Target, a thioredoxin family protein from Psychrobacter: MHNGNNIKALRARIIEASPNLCSAESSDKWWLLGTSGCHLCEIAEQLMVRFQSVQPITYENVDIADFNEDLMMEFATTIPVILTPSKRLDYPFSVMDLQQLLAHN

Starting antibody Fv, with VH and VL each numbered sequentially: VH: EVQLVESGAEVKKPGSSVKVSCMASGGTFSSLIISWVRQAPGQGLEWMGGISIKFDKTNYAQKFQGRVTITADASTSTVYMELSSLRSEDTAVYYCARLRIIRLGNRLVSDLDVWGQGTTVTVSS VL: QSALTQPASLSGSPGQSITISCSGSSSDVDLIDYVSWYQQHPGKAPKLIIYDVSKRPSGVSDRLSGSKSGTTASLTISGLQAEDEADYYCSSGGNLHNSVFGGGTKLTVL

Folding the sequences together gives this model.
């Protein structure tokens, strides 16, 4: 798991690059970073929907295509990525990984 | 004008490891994303993993997780793929290829637009 | 389990047109949105011939064209020639780093 201060700074950079994200409304949400046409991103979202049905989390899809070139390339080889307010989890991940992420958030 | 040149053929015993090199020229090494794709005799192409050199980020196919390691050495402009615990089923041609990411309007696409010549690895006792 | 399905082999006569299909499963239809195609002659590395469904890299013959409809991407080779005899792979790069390949099609020119 990444350092919480590093994740806070990363989420701030993403908010600046993503005009559809509102920092106040998104501050507690999990973000699922991906892009359209991404097969693994669809698999990851299916897992998130199943997890959300039994656990009290909220998440948003964040499209890295909205980012400037440098930020987009930072994630291009790691999507899908879950970014919570304090933690980062890169694919592959399981339901158990999501449970651990929730427990330590 | 990026070119990729791979190391020569290898003959290995089961249980050993192989490390294949991929030397890049004709571009900015640190900006490359290199994928590894293998092809067993008479079979199709199978993606193994890749590395984003600028960010030192690797990703691996689940099938190879724990057996494959991809690294880069900027001083020699070379990417390495090491496959451990070799089995006869690992007999294949191993390719490195540049992953190109293209922004097309509001979407991203990728492809493998430059390929190495391939490295034949034979695993036999 | 390949998420992209291609016929294993096809054949055609010189001068004819032939079409190679690449289909996503019903659960993976988005895979063909950004398909690329690779040509591989025996003993050689694959070569990118079509990207983003229908675009040709510099130096690729305009006899090769790509399209998609529904859940299927297609590679069409018109004016078939002996040098078109090769293996052809479709691939999806929609997740940017993990390439998903079809099983390949061996094209024979008779």
């Amino acid at each position: 798991m990444h350092n919480g201060n590093n994740i806070k700074a990363l989420r701030a950079r993403i908010i600046e690059a993503s005009p559809n994200l509102c920092s106040a409304e998104s501050s507690d949400k999990w973000w699922l970073l991906g892009t359209s046409g991404c097969h693994l991103c669809e698999i990851a979202e299916q897992l998130m929907v199943r997890f959300q049905s039994v656990q009290p989390i909220t998440y948003e899809n964040v499209d890295i295509a909205d980012f400037n070139e440098d930020l987009m390339m930072e994630f291009a080889t790691t999507i899908p990525v879950i970014l919570t307010p304090s933690k980062r989890l890169d694919y592959p991940f399981s339901v158990m990984d999501l449970q651990q992420l929730l427990a330590h958030n | 004008e990026v070119q990729l040149v791979e190391s020569g053929a290898e003959v290995k015993k089961p249980g050993s490891s192989v490390k294949v090199s991929c030397m890049a020229s004709g571009g900015t090494f640190s900006s490359l994303i290199i994928s590894w794709v293998r092809q067993a005799p008479g079979q199709g192409l199978e993606w193994m993993g890749g590395i984003s050199i600028k960010f030192d980020k690797t990703n691996y196919a689940q099938k190879f997780q724990g057996r494959v390691t991809i690294t880069a050495d900027a001083s020699t402009s070379t990417v390495y793929m090491e496959l451990s615990s070799l089995r006869s089923e690992d007999t294949a041609v191993y390719y490195c290829a540049r992953l190109r990411i293209i922004r097309l309007g509001n979407r991203l696409v990728s492809d493998l637009d430059v390929w190495g010549q391939g490295t034949t690895v034979t695993v036999s006792s | 389990q390949s998420a992209l399905t291609q016929p294993a082999s096809l054949s055609g006569s010189p001068g004819q047109s032939i079409t190679i299909s690449c289909s996503g499963s019903s659960s993976d239809v988005d895979l063909i949105d950004y398909v690329s195609w690779y040509q591989q002659h025996p003993g050689k590395a694959p070569k990118l011939i079509i990207y983003d469904v229908s675009k040709r890299p510099s130096g690729v013959s305009d006899r090769l064209s790509g399209s998609k409809s529904g859940t299927t991407a297609s590679l069409t080779i018109s004016g078939l020639q002996a040098e078109d005899e090769a293996d052809y792979y479709c691939s999806s790069g929609g997740n940017l780093h993990n390439s998903v390949f079809g099983g390949g099609t061996k094209l024979t020119v008779l």

All structures and effects on binding were computed from a model of the interface, and none was measured.

## Variant 1

The starting design, which served as the initial reference, received VH N59→R + VH L108→M. VH N59, in CDR-H2, hydrogen-bonded to the backbone of target T77, while VH L108, in CDR-H3, lay against target I64, A65 and M72. The variant was predicted to bind far more weakly and could not be placed reliably on the target. Arginine may have been too long to preserve the backbone bond, or flexible methionine may have fitted the hydrophobic patch less well.

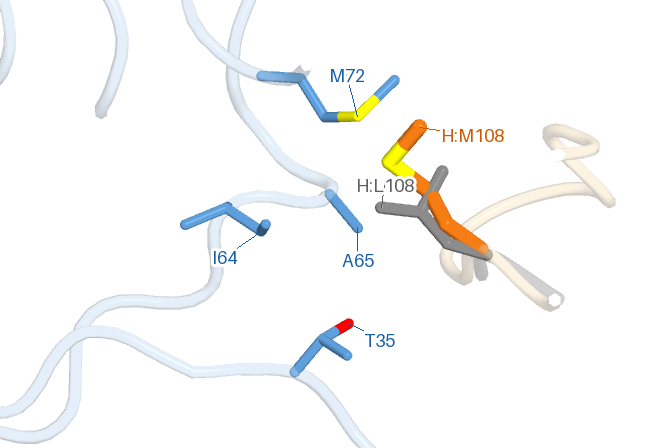
VH L108→M near target T35, I64, A65 and M72, with the variant overlaid on the reference pose (old side chain gray, new one orange, target residues blue). The close-ups each come from a single predicted structure, whose polar contacts are dashed; the text follows the consensus of the predictions, so the two can differ.

## Variant 2

VH K54→N + VH R107→S removed two positive charges. VH K54 formed a salt bridge with target D70, whereas VH R107 only grazed target S36. The modelled interface deteriorated sharply, leaving no dependable pose. Neutral asparagine could not have kept the salt bridge, although a role for the arginine in shaping CDR-H3 was also possible.

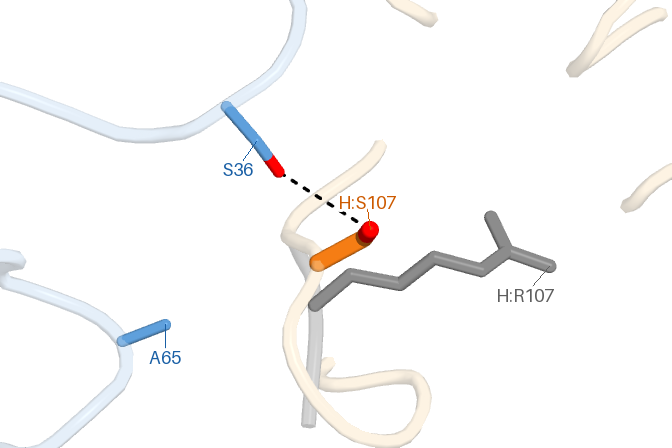
VH R107→S with target S36 and A65.

## Variant 3

In VH R107→S + VL N95→Y, the same serine was paired with a mutation in CDR-L3, where VL N95 rested against target L40. Predicted binding was again much weaker, and the binding mode was uncertain. A tyrosine ring may have been too large for the asparagine's place. Since this variant and the previous one shared VH R107→S, that mutation could also have accounted for both losses.

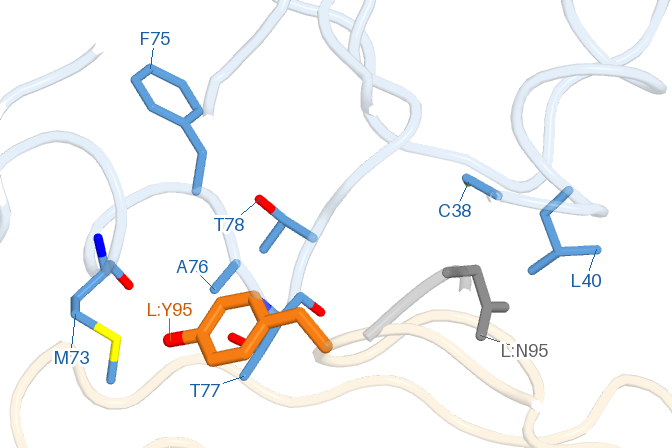
VL N95→Y overlaid on the reference pose, with target C38, L40, M73, F75, A76, T77 and T78.

## Variant 4

VH L108→F + VL Y34→V enlarged the residue facing target I64, A65 and M72 and shortened a CDR-L1 tyrosine that lightly touched target S36 and G37. This pair was predicted to bind more weakly, with no well-defined pose. Phenylalanine kept the hydrophobic character of leucine, so any harm it did probably came from its size and flat shape. The contribution of the valine could not be separated.

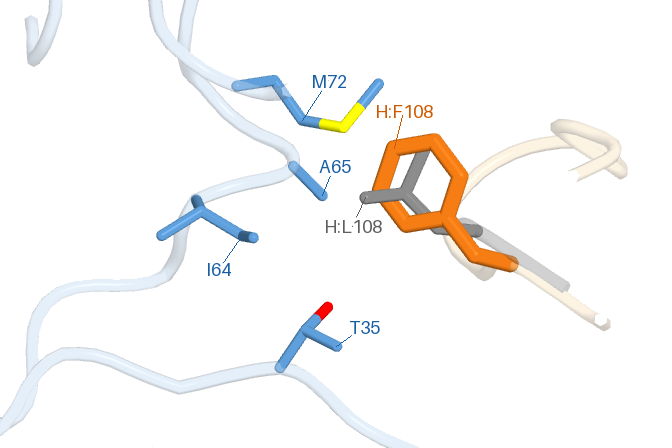
VH L108→F with target T35, I64, A65 and M72.

## Variant 5

VL Y34→S + VL G93→A altered the tyrosine at the edge of target S36 and G37, along with a CDR-L3 glycine that had no consistent target contact. The modelled interface improved, and the variant became the reference.

VL S34 made no lasting contact, and VL A93 just reached target G37 and H39. The clearer gains were at unmutated positions: VL D30 hydrogen-bonded to and lay against target H39, and the VL G94 backbone bonded to the backbone of the same histidine. Packing of VL H97 against target T78 and of VL N98 against target L40 was lost. Removing the ring, stiffening the loop with alanine, or both may have let VL settle more closely around target H39.

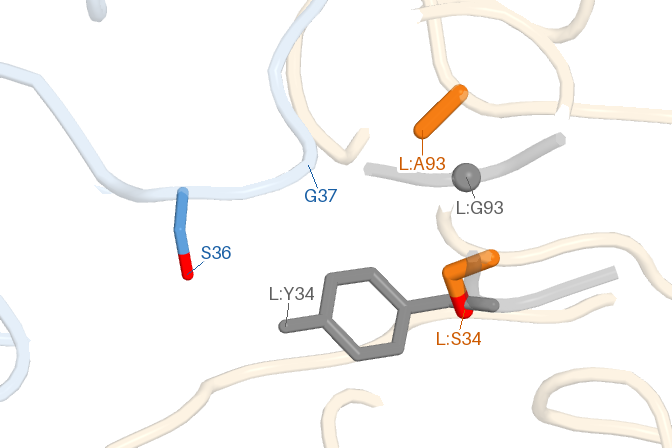
VL Y34→S + VL G93→A with target S36 and G37.

## Variant 6

The single mutation VH N106→Q added a methylene group to a CDR-H3 residue that only brushed target D63 and A65. Despite the conservative chemistry, the variant was predicted to bind far more weakly and lacked a reliable pose. Such marginal contacts did not explain the loss; an effect on the conformation of the loop was one possibility.

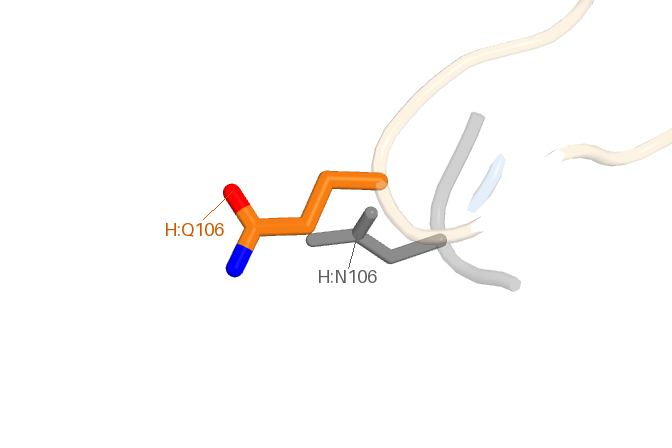
VH N106→Q overlaid on the reference pose, with no target residue near enough to be drawn.

## Variant 7

VH I33→T + VH R107→H replaced a CDR-H1 isoleucine lying against target T77 and the arginine that skimmed target S36. The modelled interface deteriorated, and the antibody adopted a different pose. There, VH T33 hydrogen-bonded to target S36 and VH H107 made slight contact with target T77. The new bond evidently did not compensate for leaving the earlier arrangement, which either original side chain may have helped to hold.

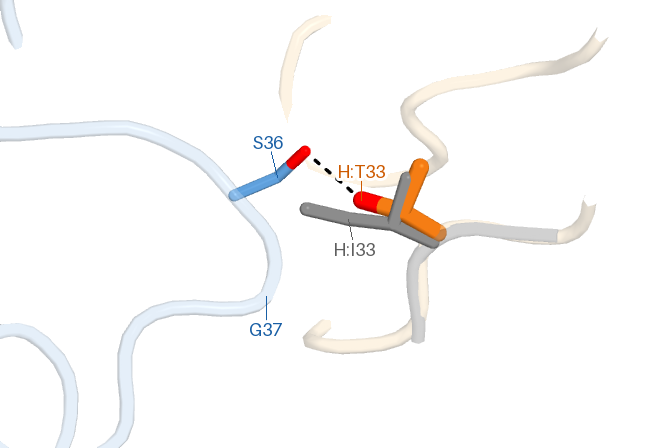
VH I33→T with target S36 and G37, the reference antibody overlaid on the new pose.

## Variant 8

Two isoleucines were exchanged in VH I33→A + VH I101→N. The first contacted target T77, and the second, in CDR-H3, sat against target M72 and M73. Weaker binding was predicted, again in an altered pose. VH A33 now met target S36, while VH N101 lay against target T35, hydrogen-bonded to the backbone of target S36 and made a backbone-to-backbone bond with target G37. A polar amide is a poor partner for methionines, and the loss of nonpolar surface at either position may have released the antibody from its earlier seat.

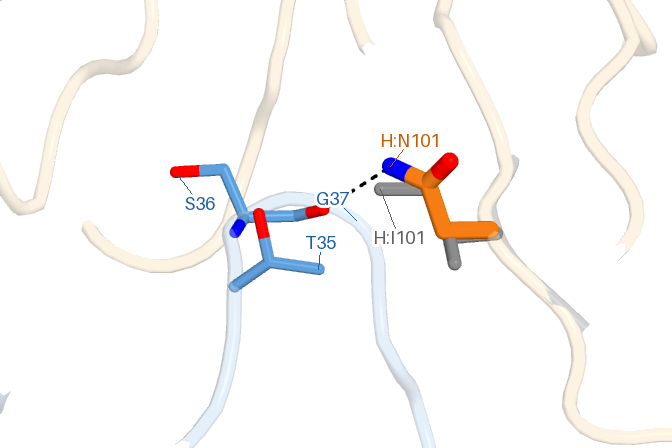
VH I101→N with target T35, S36 and G37, the reference antibody overlaid on the new pose.

## Variant 9

VL D30→S + VL G94→T changed two residues engaging target H39. VL D30 hydrogen-bonded to it and lay against both it and target E42; VL G94 made backbone-to-backbone bonds with target H39 and L40. The modelled interface deteriorated greatly, and no trustworthy pose emerged. Serine may have been too short to replace the aspartate, or threonine, which branches next to the main chain, may have distorted the backbone pairing.

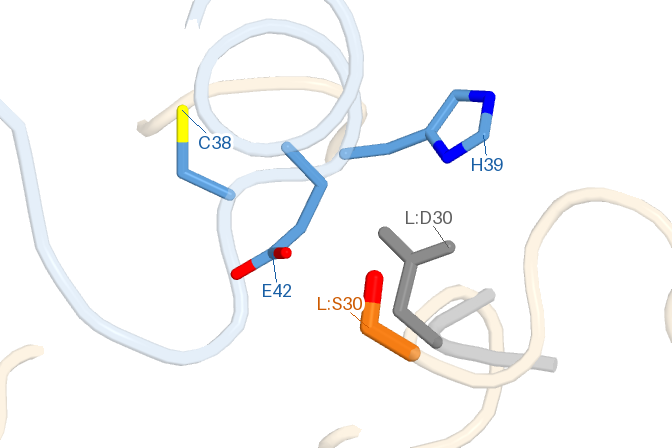
VL D30→S overlaid on the reference pose, with target C38, H39 and E42.

## Variant 10

VH K57→T shortened a CDR-H2 lysine that rested on target T78. The variant was predicted to bind more tightly and was adopted as the reference.

Threonine kept the contact with target T78, so the immediate contacts did not explain the gain. Removal of the positive charge may have helped, since the lysine had been close to target R88 in the starting design. In later models VH T57 also hydrogen-bonded to target T77, suggesting that a short hydroxyl-bearing side chain suited this loop.

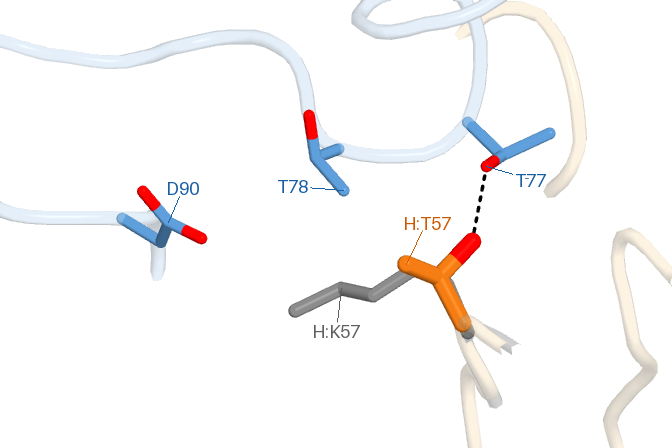
VH K57→T with target T77, T78 and D90.

## Variant 11

VH N106→Q + VH L108→D combined mutations at the asparagine bordering target D63 and A65 and the leucine covering target I64, A65 and M72. Predicted binding fell steeply, and the pose could not be established. Burying a carboxylate against nonpolar residues would be costly, but VH N106→Q had produced a large loss alone, so the effect of the aspartate remained unresolved.

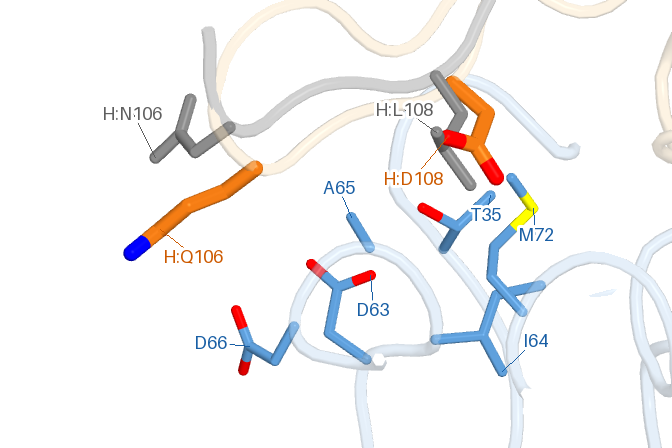
VH N106→Q + VH L108→D overlaid on the reference pose, with target T35, D63, I64, A65, D66 and M72.

## Variant 12

VH L108→N + VL L96→M replaced a leucine in each chain, the former facing target I64, A65 and M72 and the latter target T35 and A76. A large deterioration of the modelled interface followed, with no convincing placement of the antibody. Asparagine is close to leucine in size but polar, and probably matched the hydrophobic patch poorly. The longer methionine may also have disturbed the fit of CDR-L3.

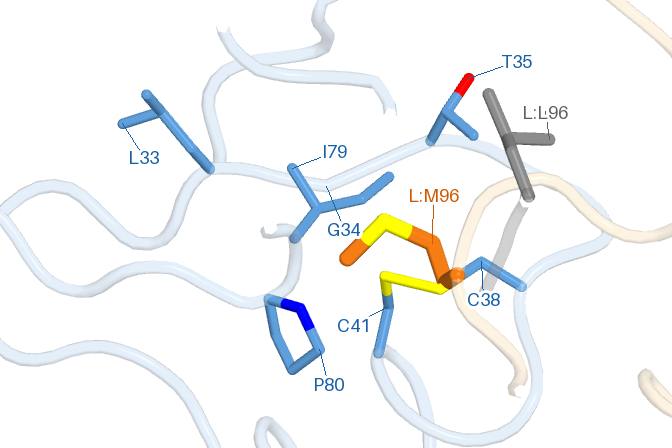
VL L96→M overlaid on the reference pose, with target L33, G34, T35, C38, C41, I79 and P80.

## Variant 13

VL D28→M changed a CDR-L1 aspartate that had no persistent contact with the target. Predicted binding was essentially unchanged, and the mutation was not retained. The methionine did reach target H39, but this added contact, probably at the exposed rim of the interface, appeared to be worth little.

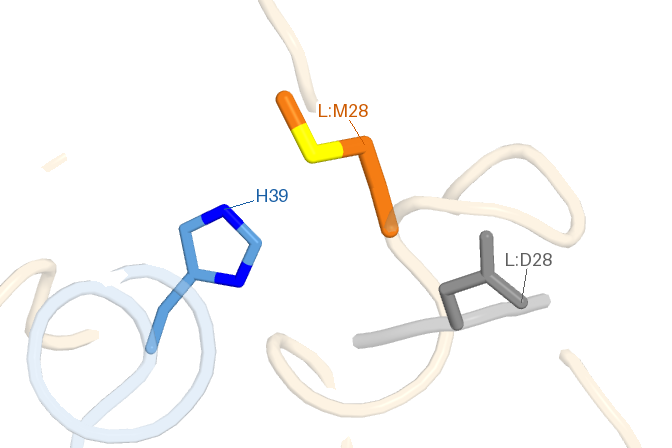
VL D28→M with target H39, the reference antibody overlaid on the new pose.

## Variant 14

VH L108→F + VL D28→E enlarged both the leucine against target I64, A65 and M72 and the noncontacting aspartate. The variant was predicted to bind much more weakly.

VH F108 still met target A65 and M72 but no longer I64, and the VL E28 backbone hydrogen-bonded to target Q46. Elsewhere, VH I101 lost target M72, VH R103 lost its salt bridge with target E69, and VL L96 lost target T35. The ring may have displaced CDR-H3 from the target. Phenylalanine was the likelier cause, given variant 4 and the tolerance of methionine at VL 28, although it was never tested alone.

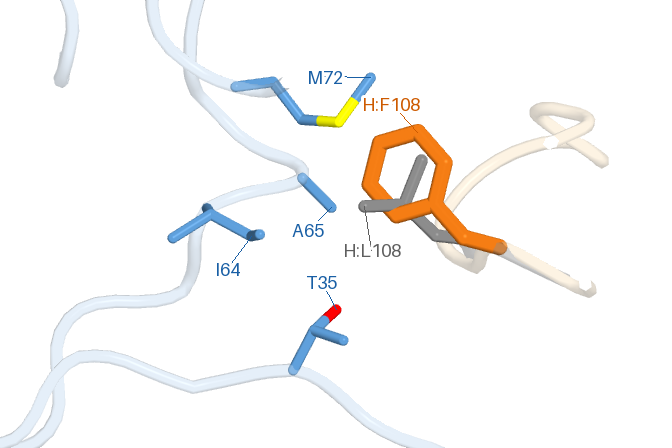
VH L108→F with target T35, I64, A65 and M72.

## Variant 15

VL G94→L + VL N98→L introduced two leucines into CDR-L3. VL G94 paired through its backbone with target H39 and L40, and VL N98 made only marginal contact with target L40. Tighter binding was predicted, and this variant replaced the reference.

VL L94 preserved the backbone bonds and added side-chain packing against both target residues. VL L98 remained marginal, and VL L96 lost its contact with target T35. The contacts pointed to VL 94 as the source of the gain, though neither mutation was isolated. Glycine was evidently not required there, and leucine, branching farther from the backbone than the threonine of variant 9, may have been easier to accommodate.

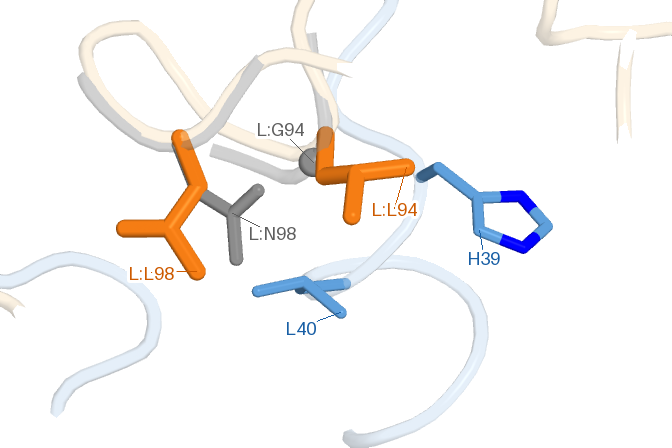
VL G94→L + VL N98→L with target H39 and L40.

## Variant 16

VH N106→S shortened the asparagine, which now only grazed target A65. The modelled interface was about as good as before, and the reference was kept. Serine made the same slight contact. Together with variant 6, this suggested that the amide was dispensable and that the position accepted a shorter polar side chain more readily than a longer one.

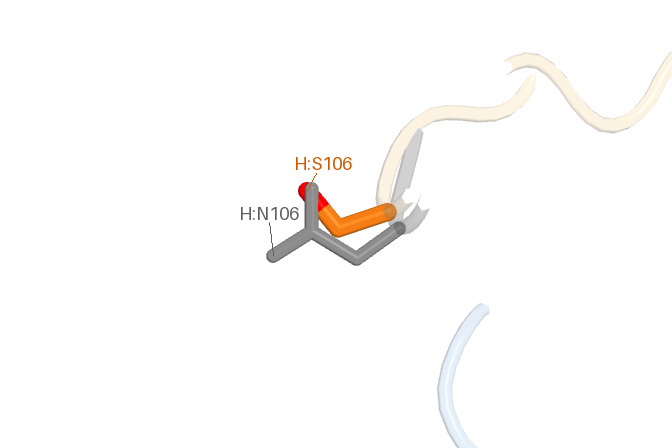
VH N106→S, with no target residue near enough to be drawn.

## Variant 17

VH R103→L + VL N95→L made two polar residues hydrophobic. VH R103 hydrogen-bonded to the backbone of target A65 and F67 and formed a salt bridge with target E69. VL N95 by now lay against target I79 and hydrogen-bonded to its backbone. The modelled interface deteriorated markedly.

VH L103 scarcely reached target A65, and VL L95 lay against target L40 instead of I79. VL H97 gained a hydrogen bond to the backbone of target T77, while VH T57 lost its bond to that residue. Leucine side chains cannot form hydrogen bonds, so the loss of polar anchors at one or both positions was the likely cause.

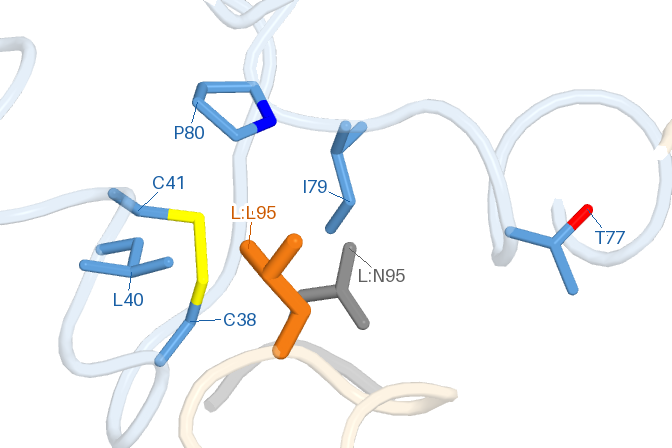
VL N95→L with target C38, L40, C41, T77, I79 and P80.

## Final design and preferences of the target

The best design was variant 15, carrying VH K57→T + VL Y34→S + VL G93→A + VL G94→L + VL N98→L. It was predicted to bind far more tightly than the starting design, and its interface was modelled with confidence.

Final sequence: VH: EVQLVESGAEVKKPGSSVKVSCMASGGTFSSLIISWVRQAPGQGLEWMGGISIKFDTTNYAQKFQGRVTITADASTSTVYMELSSLRSEDTAVYYCARLRIIRLGNRLVSDLDVWGQGTTVTVSS VL: QSALTQPASLSGSPGQSITISCSGSSSDVDLIDSVSWYQQHPGKAPKLIIYDVSKRPSGVSDRLSGSKSGTTASLTISGLQAEDEADYYCSSALNLHLSVFGGGTKLTVL

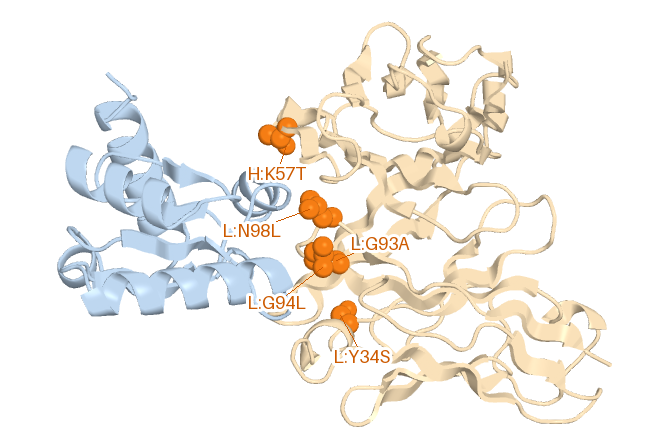
The final complex, with the target in pale blue, the antibody in pale orange and side chains differing from the start as orange spheres.

On the helical surface of the target, the predictions favored hydrophobic side chains: VH L108 against target I64, A65 and M72, VH I101 against M72 and M73, VH I33 against M73 and T77, and VH F55 against M73 and E74. Beside them, VH R103 supplied the reach and positive charge to engage the backbone of target A65 and F67 and the carboxylate of E69.

Along the target loop from T77 to I79, they favored compact hydrogen-bonding residues, namely VH T57 and N59 at target T77 and VL N95 at target I79. Around target H39 and L40, the preferred arrangement combined a hydrogen bond from VL D30, leucine at VL 94 with its backbone pairing intact, and the small VL S34 and A93 nearby.

The predictions argued against glutamine at VH 106 and, less directly because the mutations came in pairs, against replacing VH L108 or R107, making VH I33 or I101 smaller or polar, and exchanging the polar anchors for side chains unable to keep their bonds. New contacts were not sufficient in themselves: the modelled gains came from mutations that preserved the core of the interface and refined the fit around it.